Antibody Fv variants against a Wolbachia SWIM-type domain-containing protein

The site on this Wolbachia SWIM-type domain-containing protein posed a mixed chemical problem: a binder had to cover aromatic rings and proline while accommodating nearby backbone polar groups and basic side chains. All structures and outcomes described here were computed, and none was checked by experiment.

Target sequence: MRLYYKDITGLIKEPYRSRGRDYFDKRKVQIISVNESQAKSKVVGSNVYRVTLKHDGPLLSGTCSCPAFVYYGPCKHMAATGFALVALDRKEYRSSARPDEQTLFERFY

Starting Fv: VH: EVQLVQSGAEVKKPGSSVKVSCKASGGSGGHSYYSWVRQAPGQGLEWMGGIVPSFGITNYAQKFQGRVTITADESTSTAYMELSSLRSEDTAVYYCARVNNSNGKQTQSWGQGTLVTVSS VL: NFMLTQPHSVSESPGKTVTISCTRSSGEDIADVFYWYQQRPGSAPTTVIYRGTNRPSGVPDRFSGSIDSSSNSASLTISGLKTEDEADYYCQSLDDSIDTGVFGGGTKLTVL

Structure prediction before any mutation:
Amino acid sequence: MRLYYKDITGLIKEPYRSRGRDYFDKRKVQIISVNESQAKSKVVGSNVYRVTLKHDGPLLSGTCSCPAFVYYGPCKHMAATGFALVALDRKEYRSSARPDEQTLFERFY
Amino acid sequence: EVQLVQSGAEVKKPGSSVKVSCKASGGSGGHSYYSWVRQAPGQGLEWMGGIVPSFGITNYAQKFQGRVTITADESTSTAYMELSSLRSEDTAVYYCARVNNSNGKQTQSWGQGTLVTVSS
Amino acid sequence: NFMLTQPHSVSESPGKTVTISCTRSSGEDIADVFYWYQQRPGSAPTTVIYRGTNRPSGVPDRFSGSIDSSSNSASLTISGLKTEDEADYYCQSLDDSIDTGVFGGGTKLTVL
């Protein structure tokens, strides 16, 4: 799965996007799995929340285990995961070598 | 279309505990959140806490932290709220409410309420 | 971290329009984060507006919700008032910093 900043802005609106940037900057995101259509993460807040981001055709969609997702839809945890995936893509796809899966998914972003 | 049926009224003594159930029928799938809201006689609605059953994620209002426990049983589609160390000011109607998000469509339901009377 | 303020009571005649305000105490931007609940006497609450402006299935279109970011407030507007609209109305917003719910104090609507 490759994400661009515009996919994040299309899915998560302010102020939740900026709050998600803060979570990412504070390294609260752990990427659990990534494939060509879907990514899963853990985001450490007051609880540990699980995020799934996926492409539904040309658009990004997803879910979060947090109460805010159920009440409001796309949340700061989803935004934080988006920023982590952009960071992961910049590191992984621009390198000639990939880390093994366990090393990759132990990192916090 | 989803109906929430709560357990019956209870009369309790101070210092005891109460456990109220909230059974959902007619709906499944998607992401759900159950919240517990109480209303003392002649008063407004007061949020107590809630649970995301599929993940066991709970949140509690600071006022009730340490006295309230919210649980869920996915196999029976039932949420529970237990309030301990009861006192007379805990006399209220206790409501469960459910929000469900399935493919971006949100539905909402409220239980009928459970009267809990705490008297000496 | 914030409080929601509603007028204690409002009244209006059948066929008229009423607006109930809900003002958040802090200066944070309001997003689509407000819910509105109706509670008729002796009954459980029901949801009449979710996420600021949306009506659940079965809620008449004479119920509408709005957000005013400049005043940090939400409003519930009921047009074509009917006697059956006489109820208490509560706004709710989640505190996004600690993932908790916040209710307004409630507004008693009298239809005379």

Residues are numbered sequentially along each chain rather than by an antibody scheme. Each mutation was made in the running best, initially the starting Fv, and was carried forward only where stated.

1. Light-chain R51T replaced a CDR-L2 arginine that lay against target Tyr71 and Tyr72. The mutation was predicted to be neutral. Threonine only grazed Tyr71, and heavy-chain Asn101 lost its hydrogen bond to the backbone of target Phe69. The arginine's packing therefore appeared dispensable.

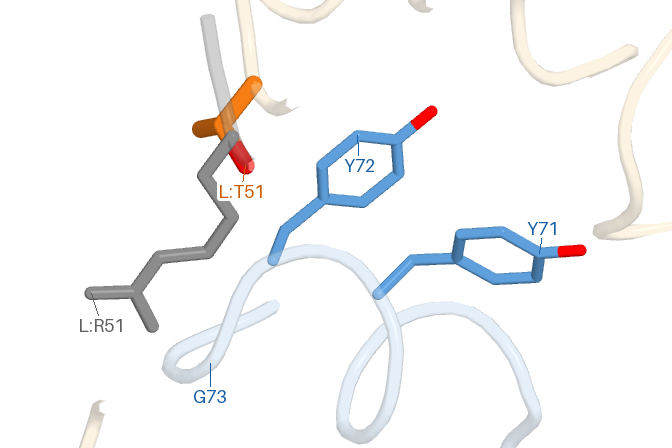
Light-chain R51T is shown with target Tyr71, Tyr72 and Gly73, with the old side chain in gray, the new one in orange and target residues in blue. In every panel, a dashed line is a polar contact in that particular model; the text follows the consensus of the predictions, so the two can differ.

2. Heavy-chain I57L altered a CDR-H2 isoleucine that touched target Asn47 and Tyr49. Predicted binding was weaker. Leucine kept the Tyr49 contact but exchanged Asn47 for Ser65. Because the two side chains are isomers, the position of the branch probably mattered more than hydrophobicity.

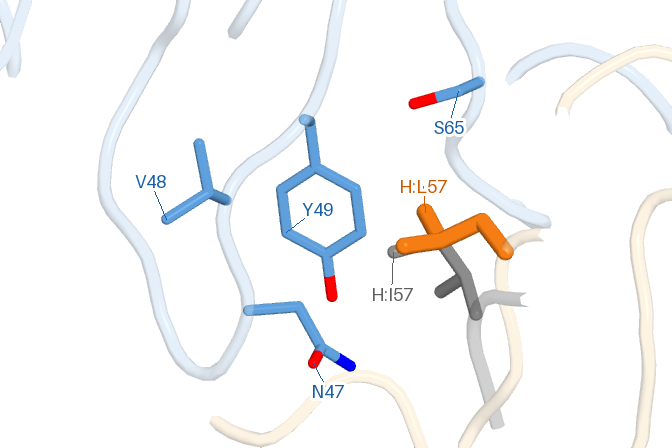
Heavy-chain I57L is shown with target Asn47, Tyr49 and Ser65.

3. Light-chain V33N put a short amide in place of a CDR-L1 valine resting on target Tyr72. Predicted affinity was essentially unchanged. Asparagine preserved that contact and added a backbone hydrogen bond to Tyr72, which apparently brought no net benefit.

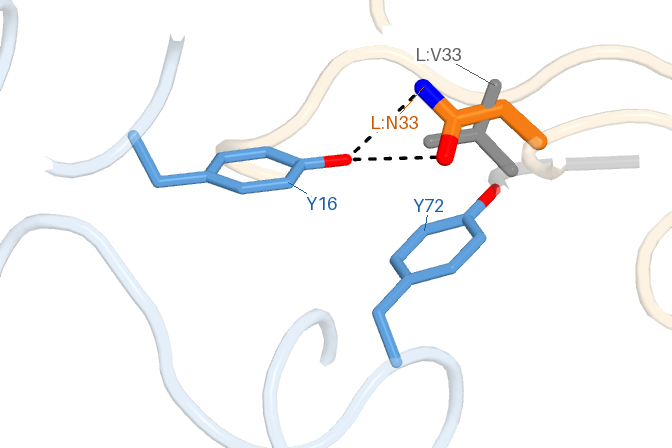
Light-chain V33N is shown with target Tyr16 and Tyr72.

4. Light-chain V33Q replaced the same valine, beside target Tyr72, with a longer amide. Predicted affinity increased, and this variant became the running best. Glutamine made a backbone hydrogen bond to Tyr72, but so had asparagine, so that bond alone did not explain the gain. The side chain's greater reach may have contributed.

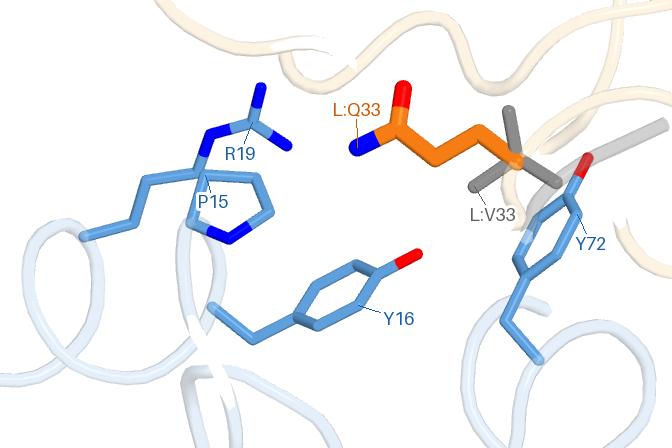
Light-chain V33Q is shown with target Pro15, Tyr16, Arg19 and Tyr72.

5. Light-chain D29E lengthened a CDR-L1 aspartate that touched target Pro15 and made a backbone hydrogen bond to Arg19. It was expected neither to help nor to hurt. Glutamate had little contact with either residue, but light-chain Glu28 gained a salt bridge to target Arg19 and light-chain Asp96 met target Tyr16, possibly offsetting the loss.

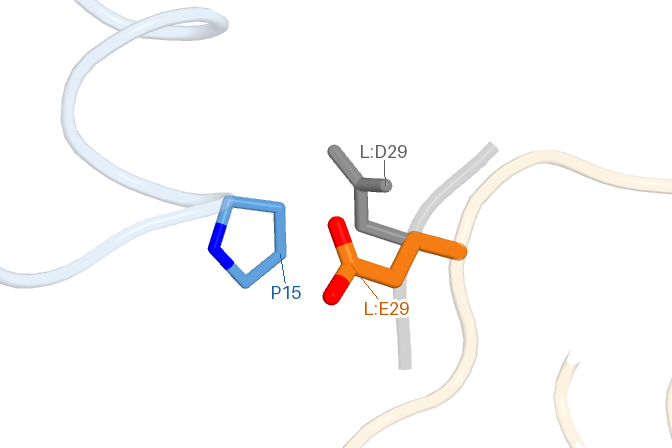
Light-chain D29E is shown with target Pro15.

6. Heavy-chain Q106I replaced a CDR-H3 glutamine that hydrogen-bonded to the backbone of target Val70 and Tyr71. The variant was a better predicted binder and became the running best. Isoleucine gave up those bonds and settled against target Tyr72. Elsewhere, heavy-chain Ile57 and Asn101 gained packing with target Ser65 and Phe69, respectively, and light-chain Glu28 formed a salt bridge with target Arg19. Nonpolar contact probably suited this position better than hydrogen bonds, which must repay the cost of shedding water.

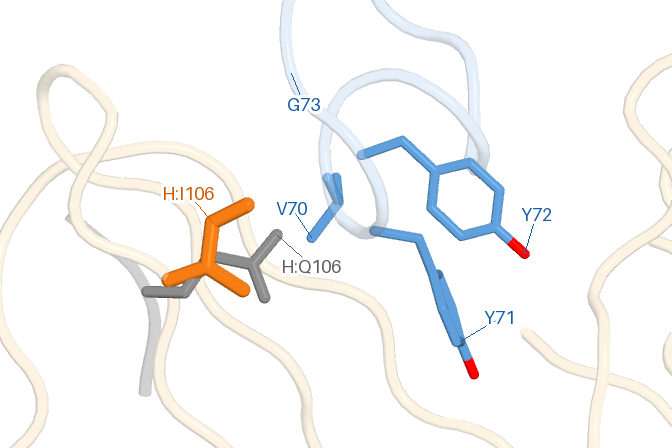
Heavy-chain Q106I is shown with target Val70, Tyr71 and Tyr72.

7. Heavy-chain I106N exchanged that isoleucine, in contact with target Tyr72, for a small amide. Predicted binding was much weaker. Asparagine bonded to the backbone of target Val70 and Tyr71, as glutamine had, and lost the Tyr72 contact. Both amides thus fared worse than isoleucine, suggesting a preference for a hydrophobic side chain.

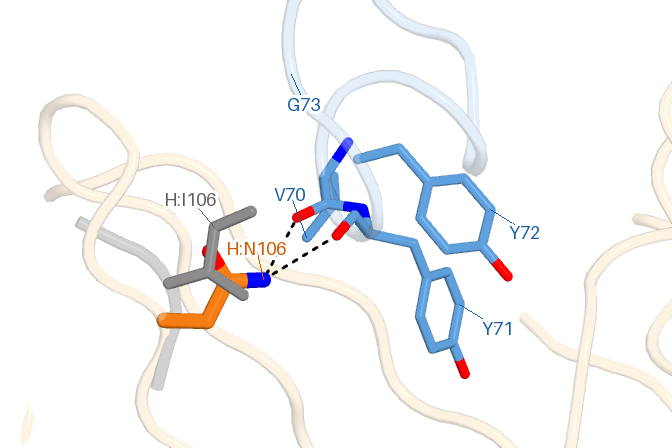
Heavy-chain I106N is shown with target Val70, Tyr71 and Tyr72.

8. Heavy-chain F55T removed a CDR-H2 ring that lay against target Arg50 and Ser65. The mutation was predicted to be deleterious. Threonine scarcely reached Ser65, and several other heavy-chain packing contacts disappeared. New hydrogen bonds elsewhere, to target Asn47 and Tyr49, apparently could not replace the broad surface that an aromatic ring offers an arginine.

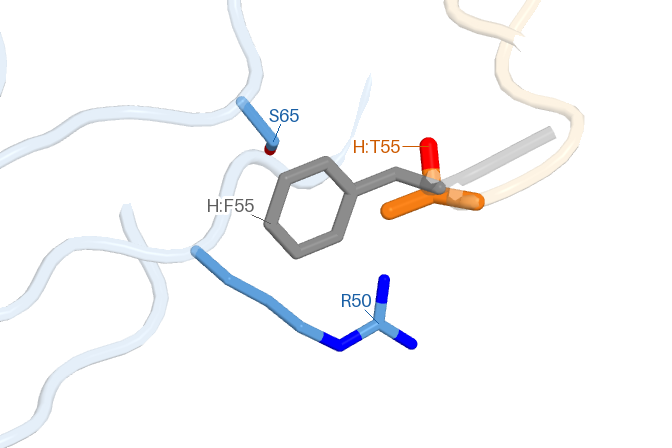
Heavy-chain F55T is shown with target Arg50 and Ser65.

9. Light-chain D96Q removed the charge of a CDR-L3 aspartate that formed salt bridges with target Arg19 and Lys76. Predicted binding stayed about the same. Glutamine kept a backbone hydrogen bond to Lys76 and touched target Ala68 and Tyr72, while heavy-chain Ser35 bonded to target Tyr71. Either the new contacts compensated or the salt bridges had contributed little.

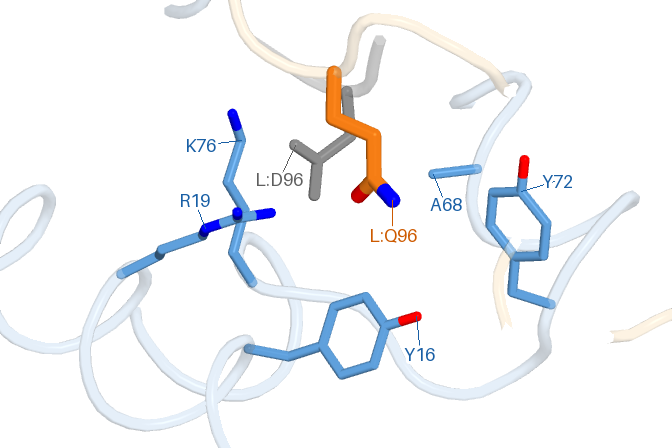
Light-chain D96Q is shown with target Arg19, Ala68, Tyr72 and Lys76.

10. Heavy-chain F55S substituted serine for the phenylalanine covering target Arg50 and Ser65. Predicted affinity decreased sharply. Serine only brushed Ser65, and the salt bridge between light-chain Glu28 and target Arg19 was lost. Together with trial 8, this suggested that small polar residues could not fill the ring's place.

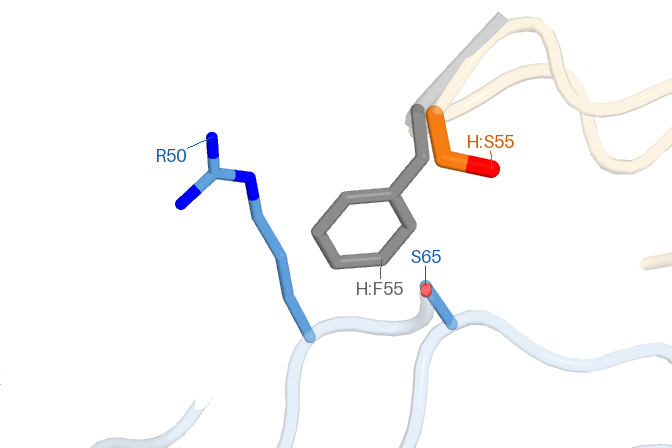
Heavy-chain F55S is shown with target Arg50 and Ser65.

11. Light-chain R51F introduced a ring where arginine touched target Tyr72. The result was a far poorer predicted binder. Phenylalanine contacted both Tyr71 and Tyr72, but heavy-chain Ile106 lost its own contact with Tyr72. Since threonine had been tolerated in the starting Fv, the likely cause was a rigid ring disturbing its neighbors rather than the loss of arginine.

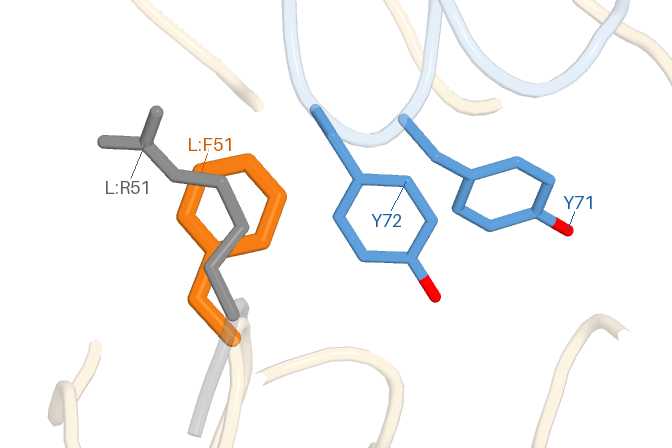
Light-chain R51F is shown with target Tyr71 and Tyr72.

12. Light-chain D99L replaced a CDR-L3 aspartate that hydrogen-bonded to target Ser46 and Tyr49 and touched Pro67. This mutation was expected to hurt. Leucine rested on Tyr49 and Pro67 without either bond, and heavy-chain Ile106 again parted from target Tyr72. The two target hydroxyls probably favored a polar partner.

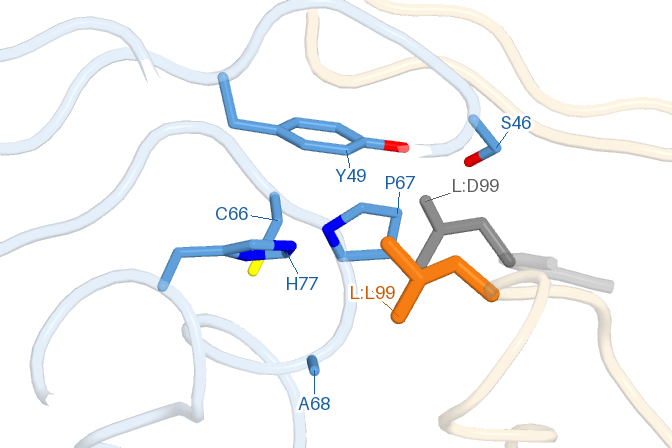
Light-chain D99L is shown with target Ser46, Tyr49 and Pro67.

13. Light-chain Y35F removed the hydroxyl from a CDR-L1 tyrosine that bonded to the backbone of target Tyr71 and lay against Tyr71 and Tyr72. Predicted affinity decreased. Phenylalanine retained both packing contacts, which pointed to the missing hydrogen bond as the likely cause.

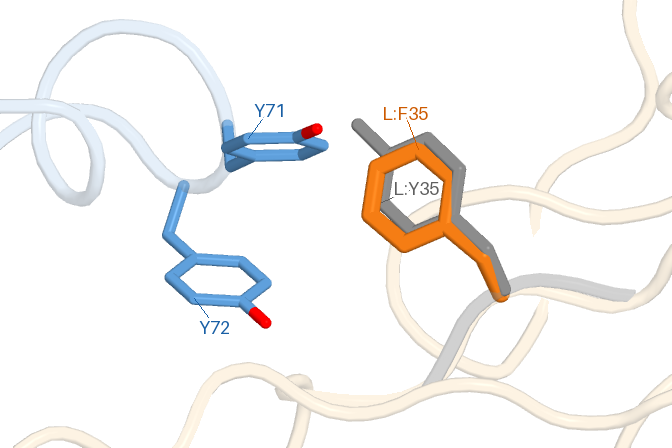
Light-chain Y35F is shown with target Tyr71 and Tyr72.

14. Light-chain Q33S shortened the glutamine from trial 4, which in the running best touched target Tyr16 and Tyr72. Predicted binding was weaker. Serine contacted Tyr72 and made a backbone hydrogen bond to it, but did not reach Tyr16. Length may therefore explain glutamine's advantage over serine, asparagine and valine alike.

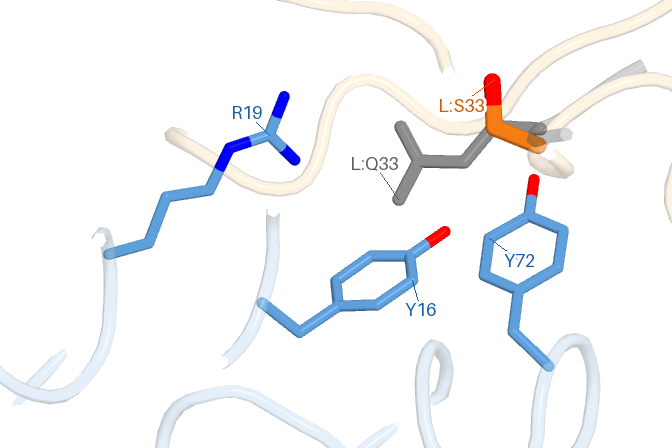
Light-chain Q33S is shown with target Tyr16, Arg19 and Tyr72.

15. Light-chain F34V replaced a CDR-L1 phenylalanine that had no consistent contact with the target. The mutation was predicted to be beneficial and was carried forward. Valine made only marginal contact with target Tyr72, and light-chain Leu94 lost its packing against that residue. These contacts did not explain the gain, although an indirect effect on loop shape was possible.

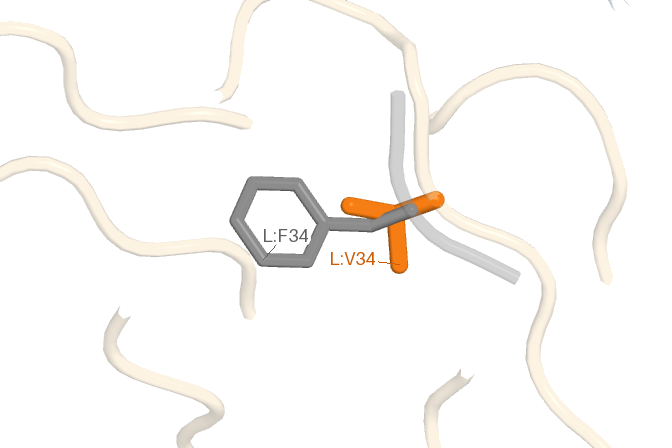
Light-chain F34V is shown with no target residue close enough to be drawn.

The best design overall combined heavy-chain Q106I with light-chain V33Q/F34V. Its predicted binding was much stronger than that of the starting Fv, and its interface was modelled with confidence.

Final Fv: VH: EVQLVQSGAEVKKPGSSVKVSCKASGGSGGHSYYSWVRQAPGQGLEWMGGIVPSFGITNYAQKFQGRVTITADESTSTAYMELSSLRSEDTAVYYCARVNNSNGKITQSWGQGTLVTVSS VL: NFMLTQPHSVSESPGKTVTISCTRSSGEDIADQVYWYQQRPGSAPTTVIYRGTNRPSGVPDRFSGSIDSSSNSASLTISGLKTEDEADYYCQSLDDSIDTGVFGGGTKLTVL

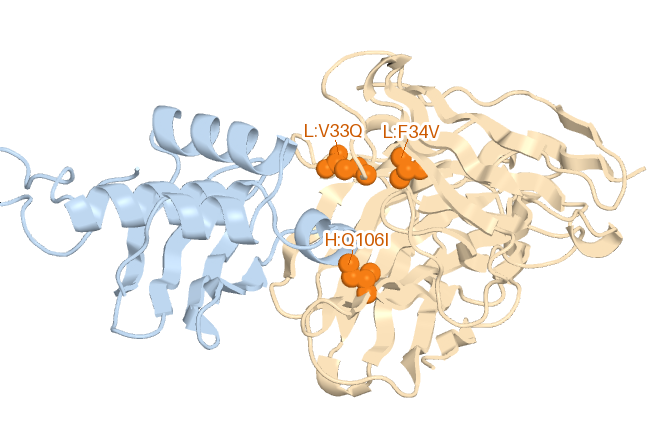
The whole final complex is shown with the target in pale blue, the binder in pale orange and the side chains that differ from the start as orange spheres.

Overall, the predictions favored a binder that surrounded target Pro67, Val70, Tyr71 and Tyr72 with aliphatic and aromatic side chains. These came from heavy-chain Tyr33, Val52, Val99 and Ile106 and light-chain Tyr35 and Leu94, although only Ile106 and Tyr35 were varied. In the heavy chain, the preferred residues were isoleucine at 106 against target Tyr72, an aromatic ring at 55 against target Arg50, and isoleucine rather than leucine at 57. In the light chain, they were a long glutamine at 33 spanning target Tyr16 and Tyr72, valine rather than phenylalanine at 34, a hydrogen-bonding tyrosine at 35, and aspartate at 99 facing target Tyr49.

The predictions argued against amides at heavy-chain 106, small polar residues at heavy-chain 55, phenylalanine at light-chain 35 or 51, and leucine at light-chain 99. Charge at light-chain 51 or 96 appeared optional, suggesting that side-chain fit and well-placed hydrogen bonds deserve priority at this site.